# Recognition of a PIN domain protein by a minibinder

The surface that the binder covers on its target, a PIN domain-containing protein from Methanobacteriaceae, is mostly helical, with adjoining loops and a short piece of strand. It offers leucine and isoleucine side chains alongside polar and charged groups.

Target sequence: MIFIDSSFLISLLTENEKRNQHSVELSKNITEHRVINNLVLSETLNGIRRYNKRVDLNTIYELITQIFDIDYLGQEDYSEAVNRYNYYNGAINYSDCLILKNMEDRNINKILSYDTDFDKVKGIRRVY

Starting binder, 87 residues: NDANFFFLSWGPRLLYHDVKEILEEIAEEEDPEEYDKLTKKAKSLIKKMRSFVDKLRELAEENPEYEEEYEEKEELLEEVEDLFDSQ

The two are predicted to dock like this:
Amino acid sequence: MIFIDSSFLISLLTENEKRNQHSVELSKNITEHRVINNLVLSETLNGIRRYNKRVDLNTIYELITQIFDIDYLGQEDYSEAVNRYNYYNGAINYSDCLILKNMEDRNINKILSYDTDFDKVKGIRRVY
Amino acid sequence: NDANFFFLSWGPRLLYHDVKEILEEIAEEEDPEEYDKLTKKAKSLIKKMRSFVDKLRELAEENPEYEEEYEEKEELLEEVEDLFDSQ
């Protein structure tokens, strides 16, 4: 399994984003089962809309739900992620700490991301 | 609608790998109850692939530049359908 963050998805789905071509090439190598969470979903839809106001978000949302497992994080996940946030002393933002908790629960160690903050985490392999 | 075309092209490739993995699990499964569960999962994913490929076909009918992409994804769908039916 591989976790995918919004930085990759926004670049992939936005032609005029500077990393678009790189993300398209990288996408051809994905063969594993894909996981995102509700925060990644929200960030991705907001990001795509920001670049292209004419995008059909209803269609994009339906397509995302068909090819990704989407974890909807609960209160317990948010509570535990505070401990990670304190451990990293703000060097990793709170939403990324939620991703780290999500990945640990799923036993996932690979993340497809352009965010170099994940390089600060032992046992995580960032794919870019 | 470039993001739409991209998903309709990328989705079938991703689902193809998901189906291939499940078909390998089915081939190794000895528990009839788990075998049935995996078989239903594979069937559901193939149905999703067909939905993507059908939508890609509709785009290719309006935009000949997408015909090669449609044909490639139709071949992936046919392969997994044949493998599933041979189980």

The binder's first helix supplies most of the starting interface, with help from its second. All structures and binding effects described here come from computation rather than measurement. Each mutant is built on, and compared with, the best design so far, called the reference. Mutations always refer to the binder.

(1) The short version for p.Leu14Arg with p.Phe52Leu is that predicted binding is worse. Arg14 keeps the leucine's contacts with target Ile30 and Arg34 and adds hydrogen bonds to the backbone of target Ser27 and Ile30. Leu52, however, no longer reaches target Leu63. Lost packing may outweigh the new bonds, and the starting design remains the reference.

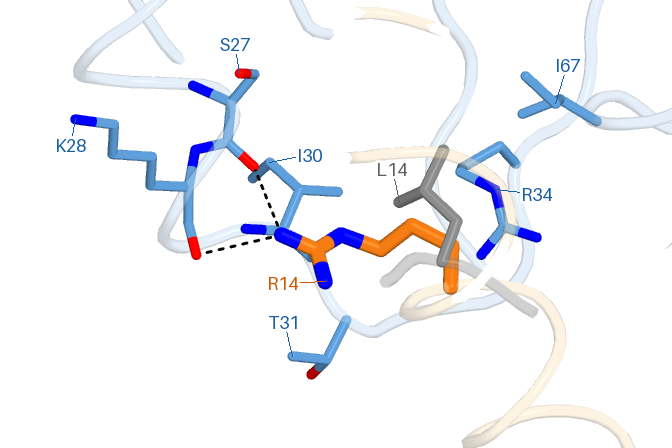
The p.Leu14Arg site near target Ser27, Ile30 and Arg34, with the old side chain gray, the new one orange and target residues blue. Here and below, any dashes link polar atoms that lie close in one sampled model; the text follows the consensus of the predictions, so the two can differ.

(2) Our model estimates that p.Phe6Val with p.Trp10Asp leaves binding about the same. Val6 retains target Leu12 but gives up Leu13 and Val24. Asp10 trades the tryptophan's broad packing for a hydrogen bond to target Ser27, and binder Arg13 bonds to the backbone of target Ile30. Polar contacts may compensate for the missing rings. Neither mutation is kept.

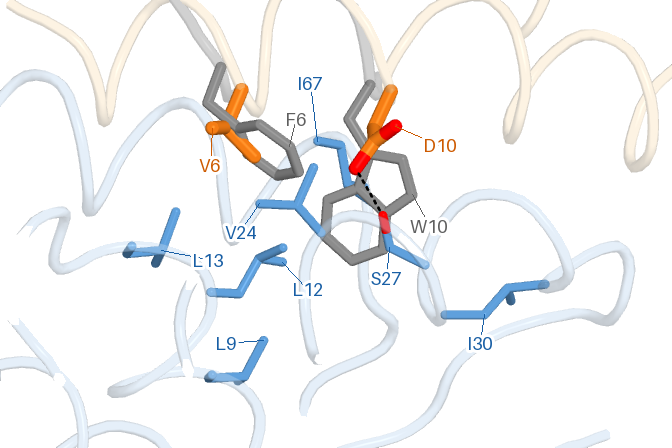
The p.Trp10Asp and p.Phe6Val sites with target Leu12, Leu13, Val24 and Ser27.

(3) As far as predicted binding goes, p.Leu15Phe is beneficial. The leucine touches only target Ile67, whereas the phenylalanine also lies against Gln66, and binder Lys48 gains a hydrogen bond to that glutamine's backbone. The flat ring probably covers this part of the target helix more fully, although binder Trp10 loses touch with Ile67. This mutant becomes the reference.

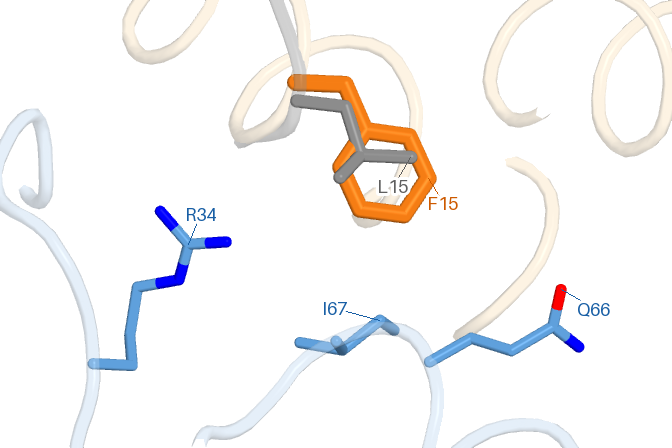
The p.Leu15Phe site with target Gln66 and Ile67.

(4) Carrying p.Leu14Ser and p.Phe52Met, the binder is predicted to bind far worse than the reference. The small, polar Ser14 keeps target Arg34 but loses Ile30, while Met52 loses target Leu63. The backbone bond made by binder Lys48 also disappears. Thinner nonpolar packing at both sites is a plausible cause.

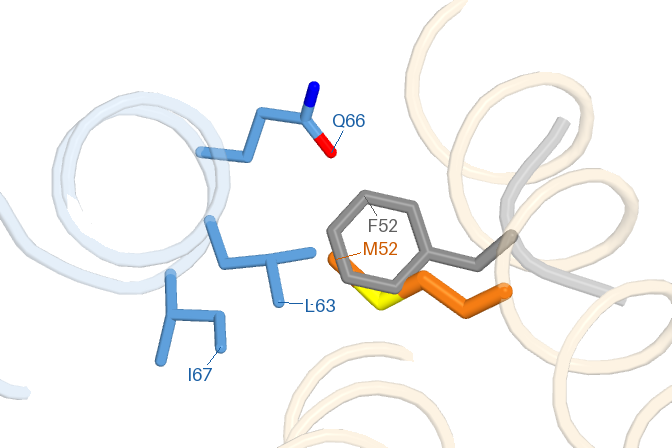
The p.Phe52Met site with target Leu63, Gln66 and Ile67.

(5) The computed outcome of p.Gly11Pro with p.Phe15Ile is a loss of binding. Pro11 packs against target Leu63 and Ile67, where glycine hardly makes contact, but Ile15 has no lasting hold on the target. Binder Phe7 also loses target Ile64 and Ile67. Both the missing ring and distortion of the helix by proline could contribute.

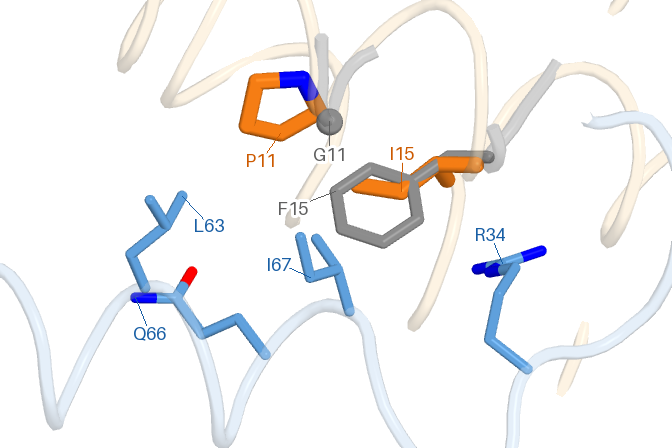
The p.Gly11Pro and p.Phe15Ile sites with target Leu63, Gln66 and Ile67.

(6) The sequence containing p.Phe6Leu and p.Phe15Trp is expected to bind much more loosely. Leu6 keeps target Leu13 but loses Leu12 and Val24. Trp15 has the same partners as the phenylalanine, yet binder Lys48 lets go of target Gln66. Since mutant 2 tolerates a smaller residue at position 6, crowding by the tryptophan is a possible, unproven explanation.

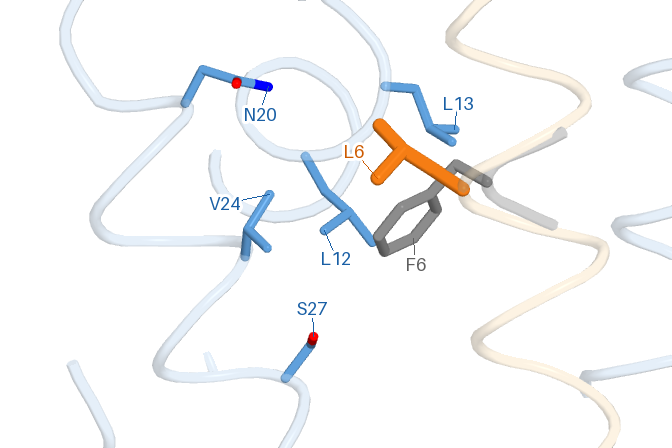
The p.Phe6Leu site with target Leu12, Leu13 and Val24.

(7) For p.Asn1Asp with p.Leu14Ala, the prediction in short is weaker binding. Asp1 loses the backbone hydrogen bond to target Glu15, perhaps through repulsion between the acids. Ala14 still touches target Arg34 but, like serine, appears too short to reach Ile30.

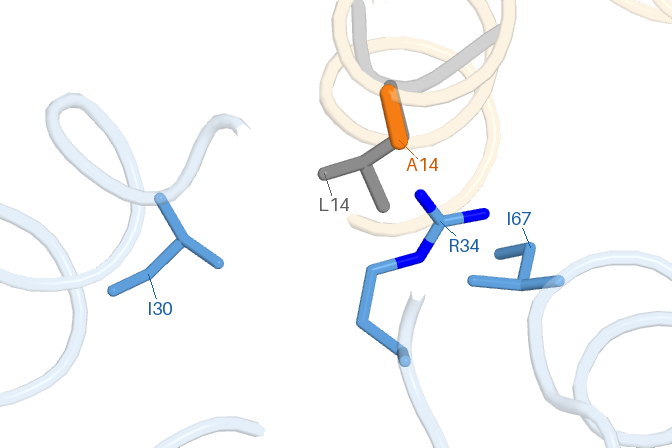
The p.Leu14Ala site with target Ile30 and Arg34.

(8) The model estimates that p.Phe7Lys with p.Lys48Ala greatly diminishes binding. No reliable arrangement of the complex emerges, so the new contacts cannot be described. In the reference, binder Phe7 sits among target Leu13, Ile60, Leu63, Ile64 and Ile67, where burying a charge should be costly. Alanine also removes the side chain that holds target Gln66.

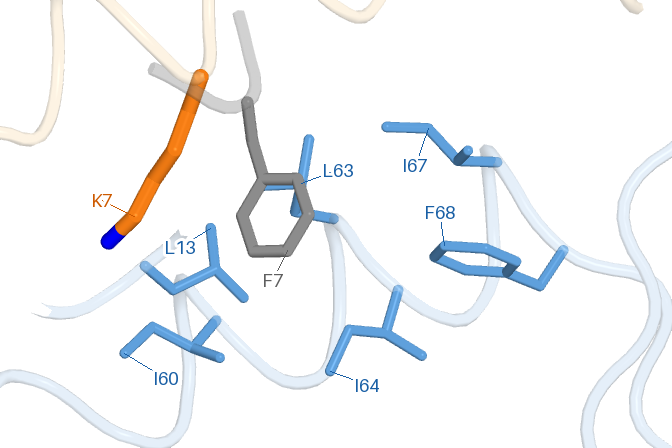
The p.Phe7Lys site with target Leu13, Ile60, Leu63, Ile64 and Ile67.

(9) For predicted binding, p.Phe6Trp with p.Phe52Arg is strongly detrimental. Trp6 retains only target Val24. Arg52 forms a salt bridge with target Glu62 and a hydrogen bond to Gln66, but loses Ile67. The binder shifts on the target, and its Lys48 releases Gln66. The new polar pairs apparently cannot make up for the disturbed fit.

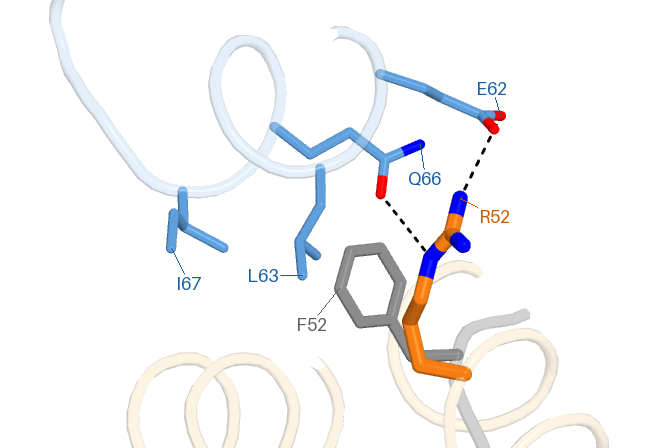
The p.Phe52Arg site with target Glu62, Leu63, Gln66 and Ile67.

(10) With p.Ala3Leu and p.Phe7His, the binder is expected to bind less well than the reference. Leu3 touches target Ile60 in place of Leu13. His7 keeps target Leu13 and Leu63 but loses Ile60, Ile64 and Ile67. A smaller, more polar ring is probably a poor match for this hydrophobic patch.

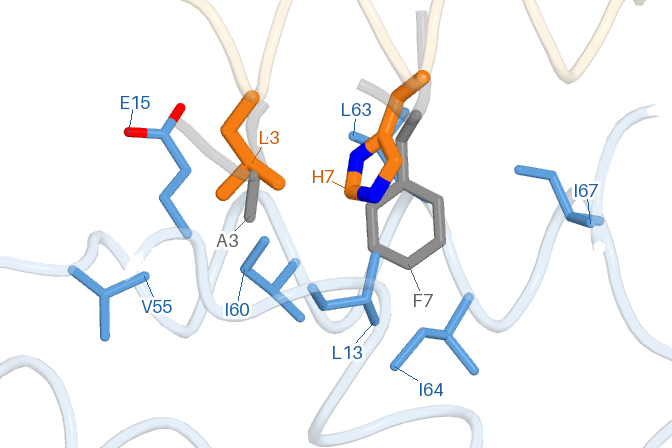
The p.Phe7His and p.Ala3Leu sites with target Leu13, Ile60, Leu63, Ile64 and Ile67.

(11) The predicted outcome of p.Phe52Met alone is a loss of binding. Methionine keeps target Gln66 and Ile67 but loses Leu63, and binder Lys48 detaches from Gln66. The rigid ring may both cover the target helix and steady the lysine. The larger loss in mutant 4 suggests that p.Leu14Ser carries its own cost.

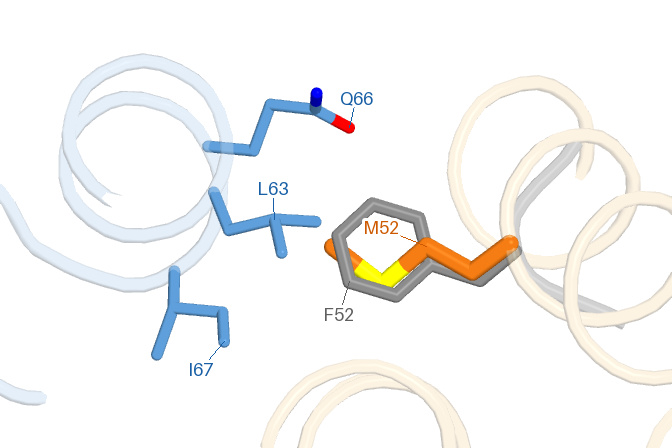
The p.Phe52Met site with target Leu63, Gln66 and Ile67.

(12) The sequence containing p.Asp18Glu and p.Lys48Glu binds far more loosely in the model. Glu18 preserves the salt bridge to target Arg34, but Glu48 only grazes target Gln66, and binder Phe15 loses both Gln66 and Ile67. The visible damage centres on Gln66, although the longer acid at position 18 may contribute.

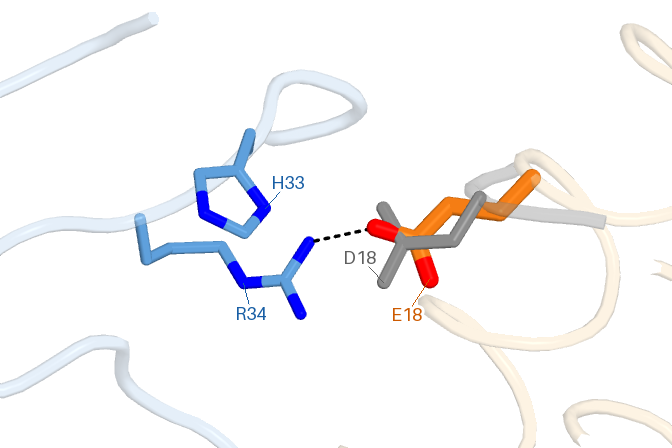
The p.Asp18Glu site with target His33 and Arg34.

(13) In brief, p.Lys48Asp gives worse predicted binding. Lysine packs along target Gln66 and hydrogen-bonds to its backbone, whereas aspartate scarcely reaches it. With no other mutation present, the result suggests a need for a long hydrogen-bond donor, which neither aspartate nor glutamate provides.

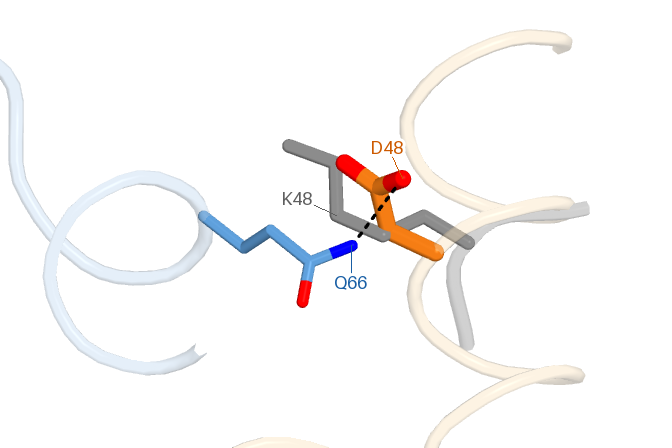
The p.Lys48Asp site with target Gln66.

(14) Our model estimates that p.Asn4Asp with p.Asp18Gln sharply reduces binding. Asp4, like the asparagine, only brushes target Thr59, Ile60 and Leu63, but it brings a charge to a largely nonpolar spot. Neutral Gln18 forfeits the salt bridge with target Arg34, and binder Leu14 loses target Ile30. Either change in charge could be responsible.

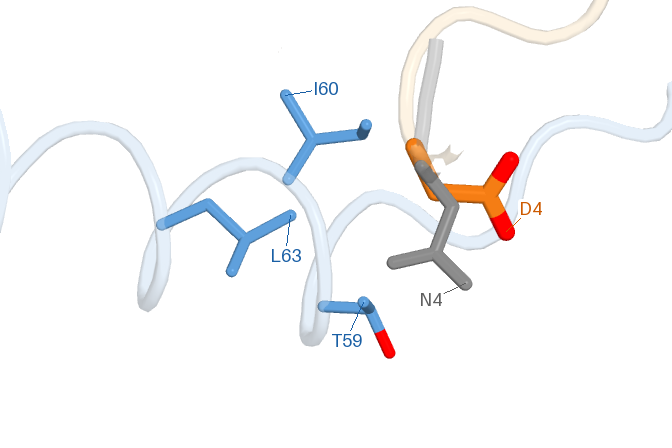
The p.Asn4Asp site with target Thr59, Ile60 and Leu63.

(15) Where predicted binding is concerned, p.Arg13Tyr with p.Lys48Arg is beneficial. Binder Arg13 hardly touches target Lys28, whereas Tyr13 packs on target Ile30 and hydrogen-bonds to the backbone of Lys28 and Ile30. Arg48 preserves the lysine's interactions with target Gln66. The new contacts point to the tyrosine, but its effect is not isolated. Both mutations enter the reference.

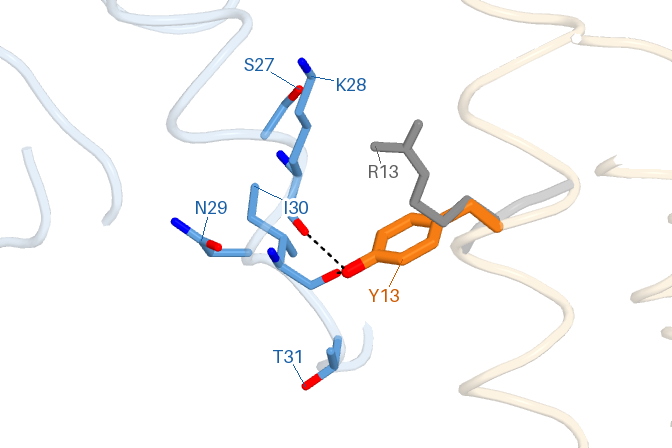
The p.Arg13Tyr site with target Lys28, Asn29 and Ile30.

(16) Carrying p.Leu8Lys and p.Phe52Leu, the binder is predicted to bind much less well than the reference. Lys8 loses the leucine's glancing contact with target Leu63. Leu52 gives up target Ile67 and only skims Leu63 and Gln66, while binder Arg48 stops packing on Gln66. Leucine again seems an inadequate substitute for the ring.

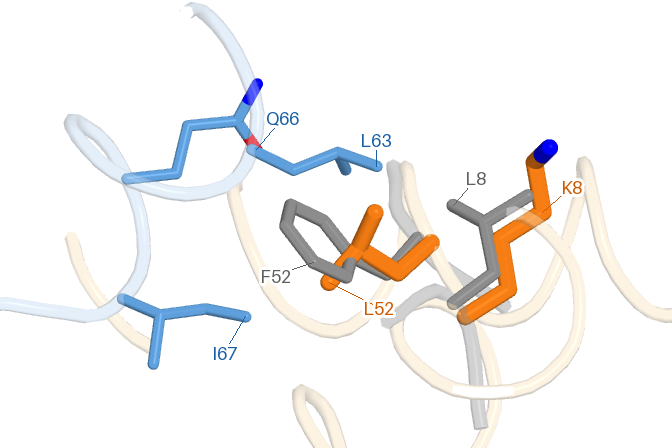
The p.Phe52Leu and p.Leu8Lys sites with target Leu63, Gln66 and Ile67.

(17) The computed outcome of p.Asn4Ile with p.Tyr66Leu is a gain in binding. Ile4 packs against target Thr59, Ile60 and Leu63, which asparagine merely brushes. Binder position 66, in the third helix, makes no steady target contact before or after. Added hydrophobic packing is the likelier cause, though an indirect effect of Leu66 remains possible. The reference takes both mutations.

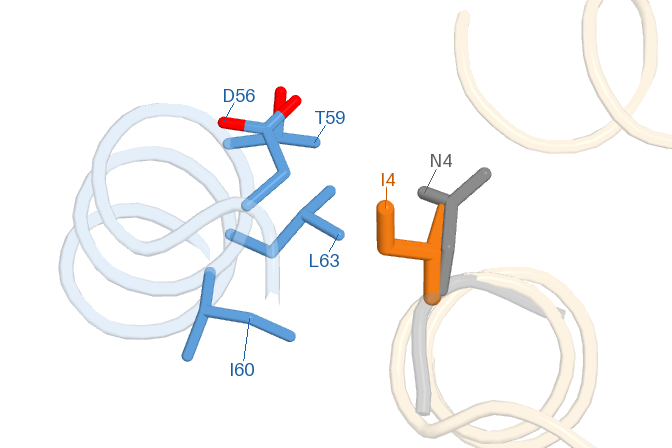
The p.Asn4Ile site with target Thr59, Ile60 and Leu63.

(18) The sequence containing p.Trp10Phe and p.Tyr13Arg is expected to bind more loosely. Phe10 gains target Ile30 and Ile67 but loses Phe68 and, lacking a donor, the backbone bond to Ser27. Arg13 bonds to the backbone of target Ser27 and Ile30, and packs on Lys28 instead of Ile30. These exchanges do not clearly explain the loss.

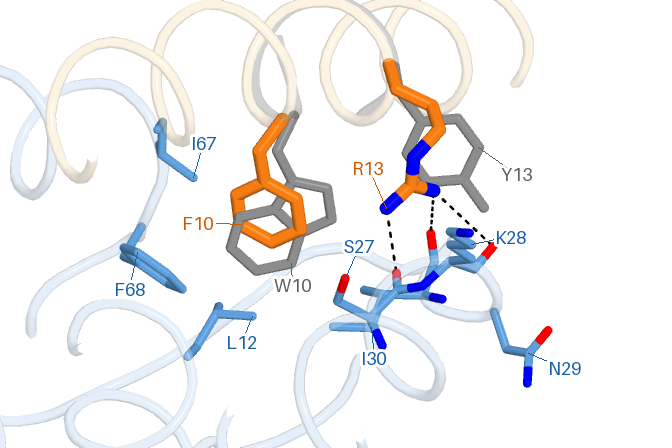
The p.Trp10Phe and p.Tyr13Arg sites with target Ser27, Lys28, Ile30 and Phe68.

(19) The short version for p.Pro32Gly is no real change in predicted binding. Neither residue at this position in the binder's second helix makes steady contact with the target, which probably explains the indifference. The mutation is not kept.

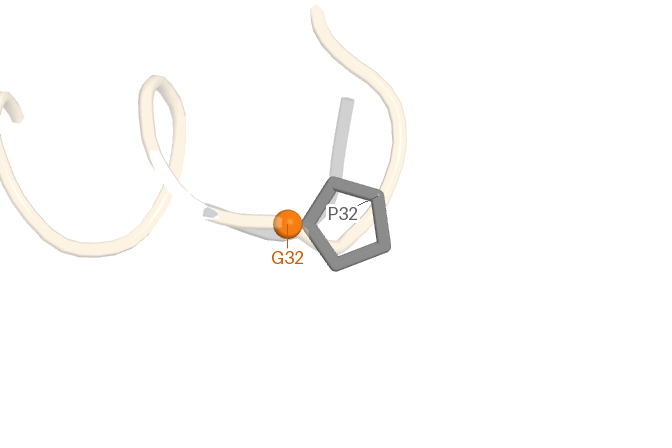
The p.Pro32Gly site, with no target residue close enough to be drawn.

The best design is mutant 17, which carries p.Asn4Ile, p.Arg13Tyr, p.Leu15Phe, p.Lys48Arg and p.Tyr66Leu. It is predicted to bind far better than the starting design, with a confidently modelled interface.

Its sequence: NDAIFFFLSWGPYLFYHDVKEILEEIAEEEDPEEYDKLTKKAKSLIKRMRSFVDKLRELAEENPELEEEYEEKEELLEEVEDLFDSQ

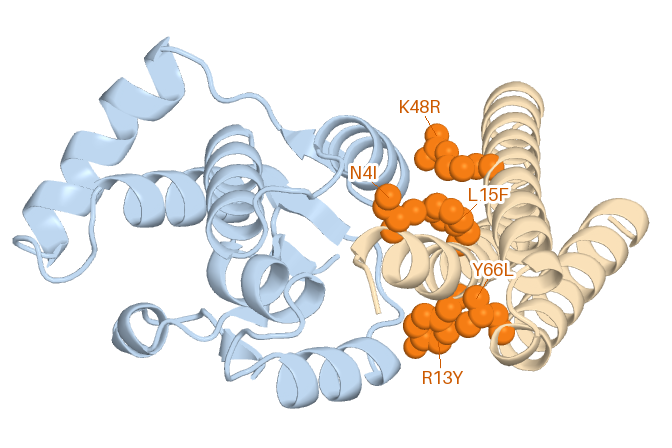
The whole final complex, with the target pale blue, the binder pale orange and the side chains that differ from the start as orange spheres.

The predictions favor nonpolar cover over the target patch around Leu13, Ile60, Leu63 and Ile67, with binder Phe7 at its centre and Ile4 at its edge. Around target Gln66, they favor phenylalanine at binder positions 15 and 52 and a long donor, lysine or arginine, at 48. Across the interface, the favored design places Tyr13 and Leu14 against target Ile30 and pairs Asp18 with target Arg34. Binder Phe6 and Trp10 cover target Leu12, although one joint replacement is tolerated.

The predictions disfavor polar or charged residues at binder position 7, small ones at 14, acids at 48 and replacement of the rings at 15 or 52. Removing the charge at 18 also looks risky. Evidence is firmest for positions 15, 48 and 52, where single mutations isolate an effect, and the rest is inferred from pairs.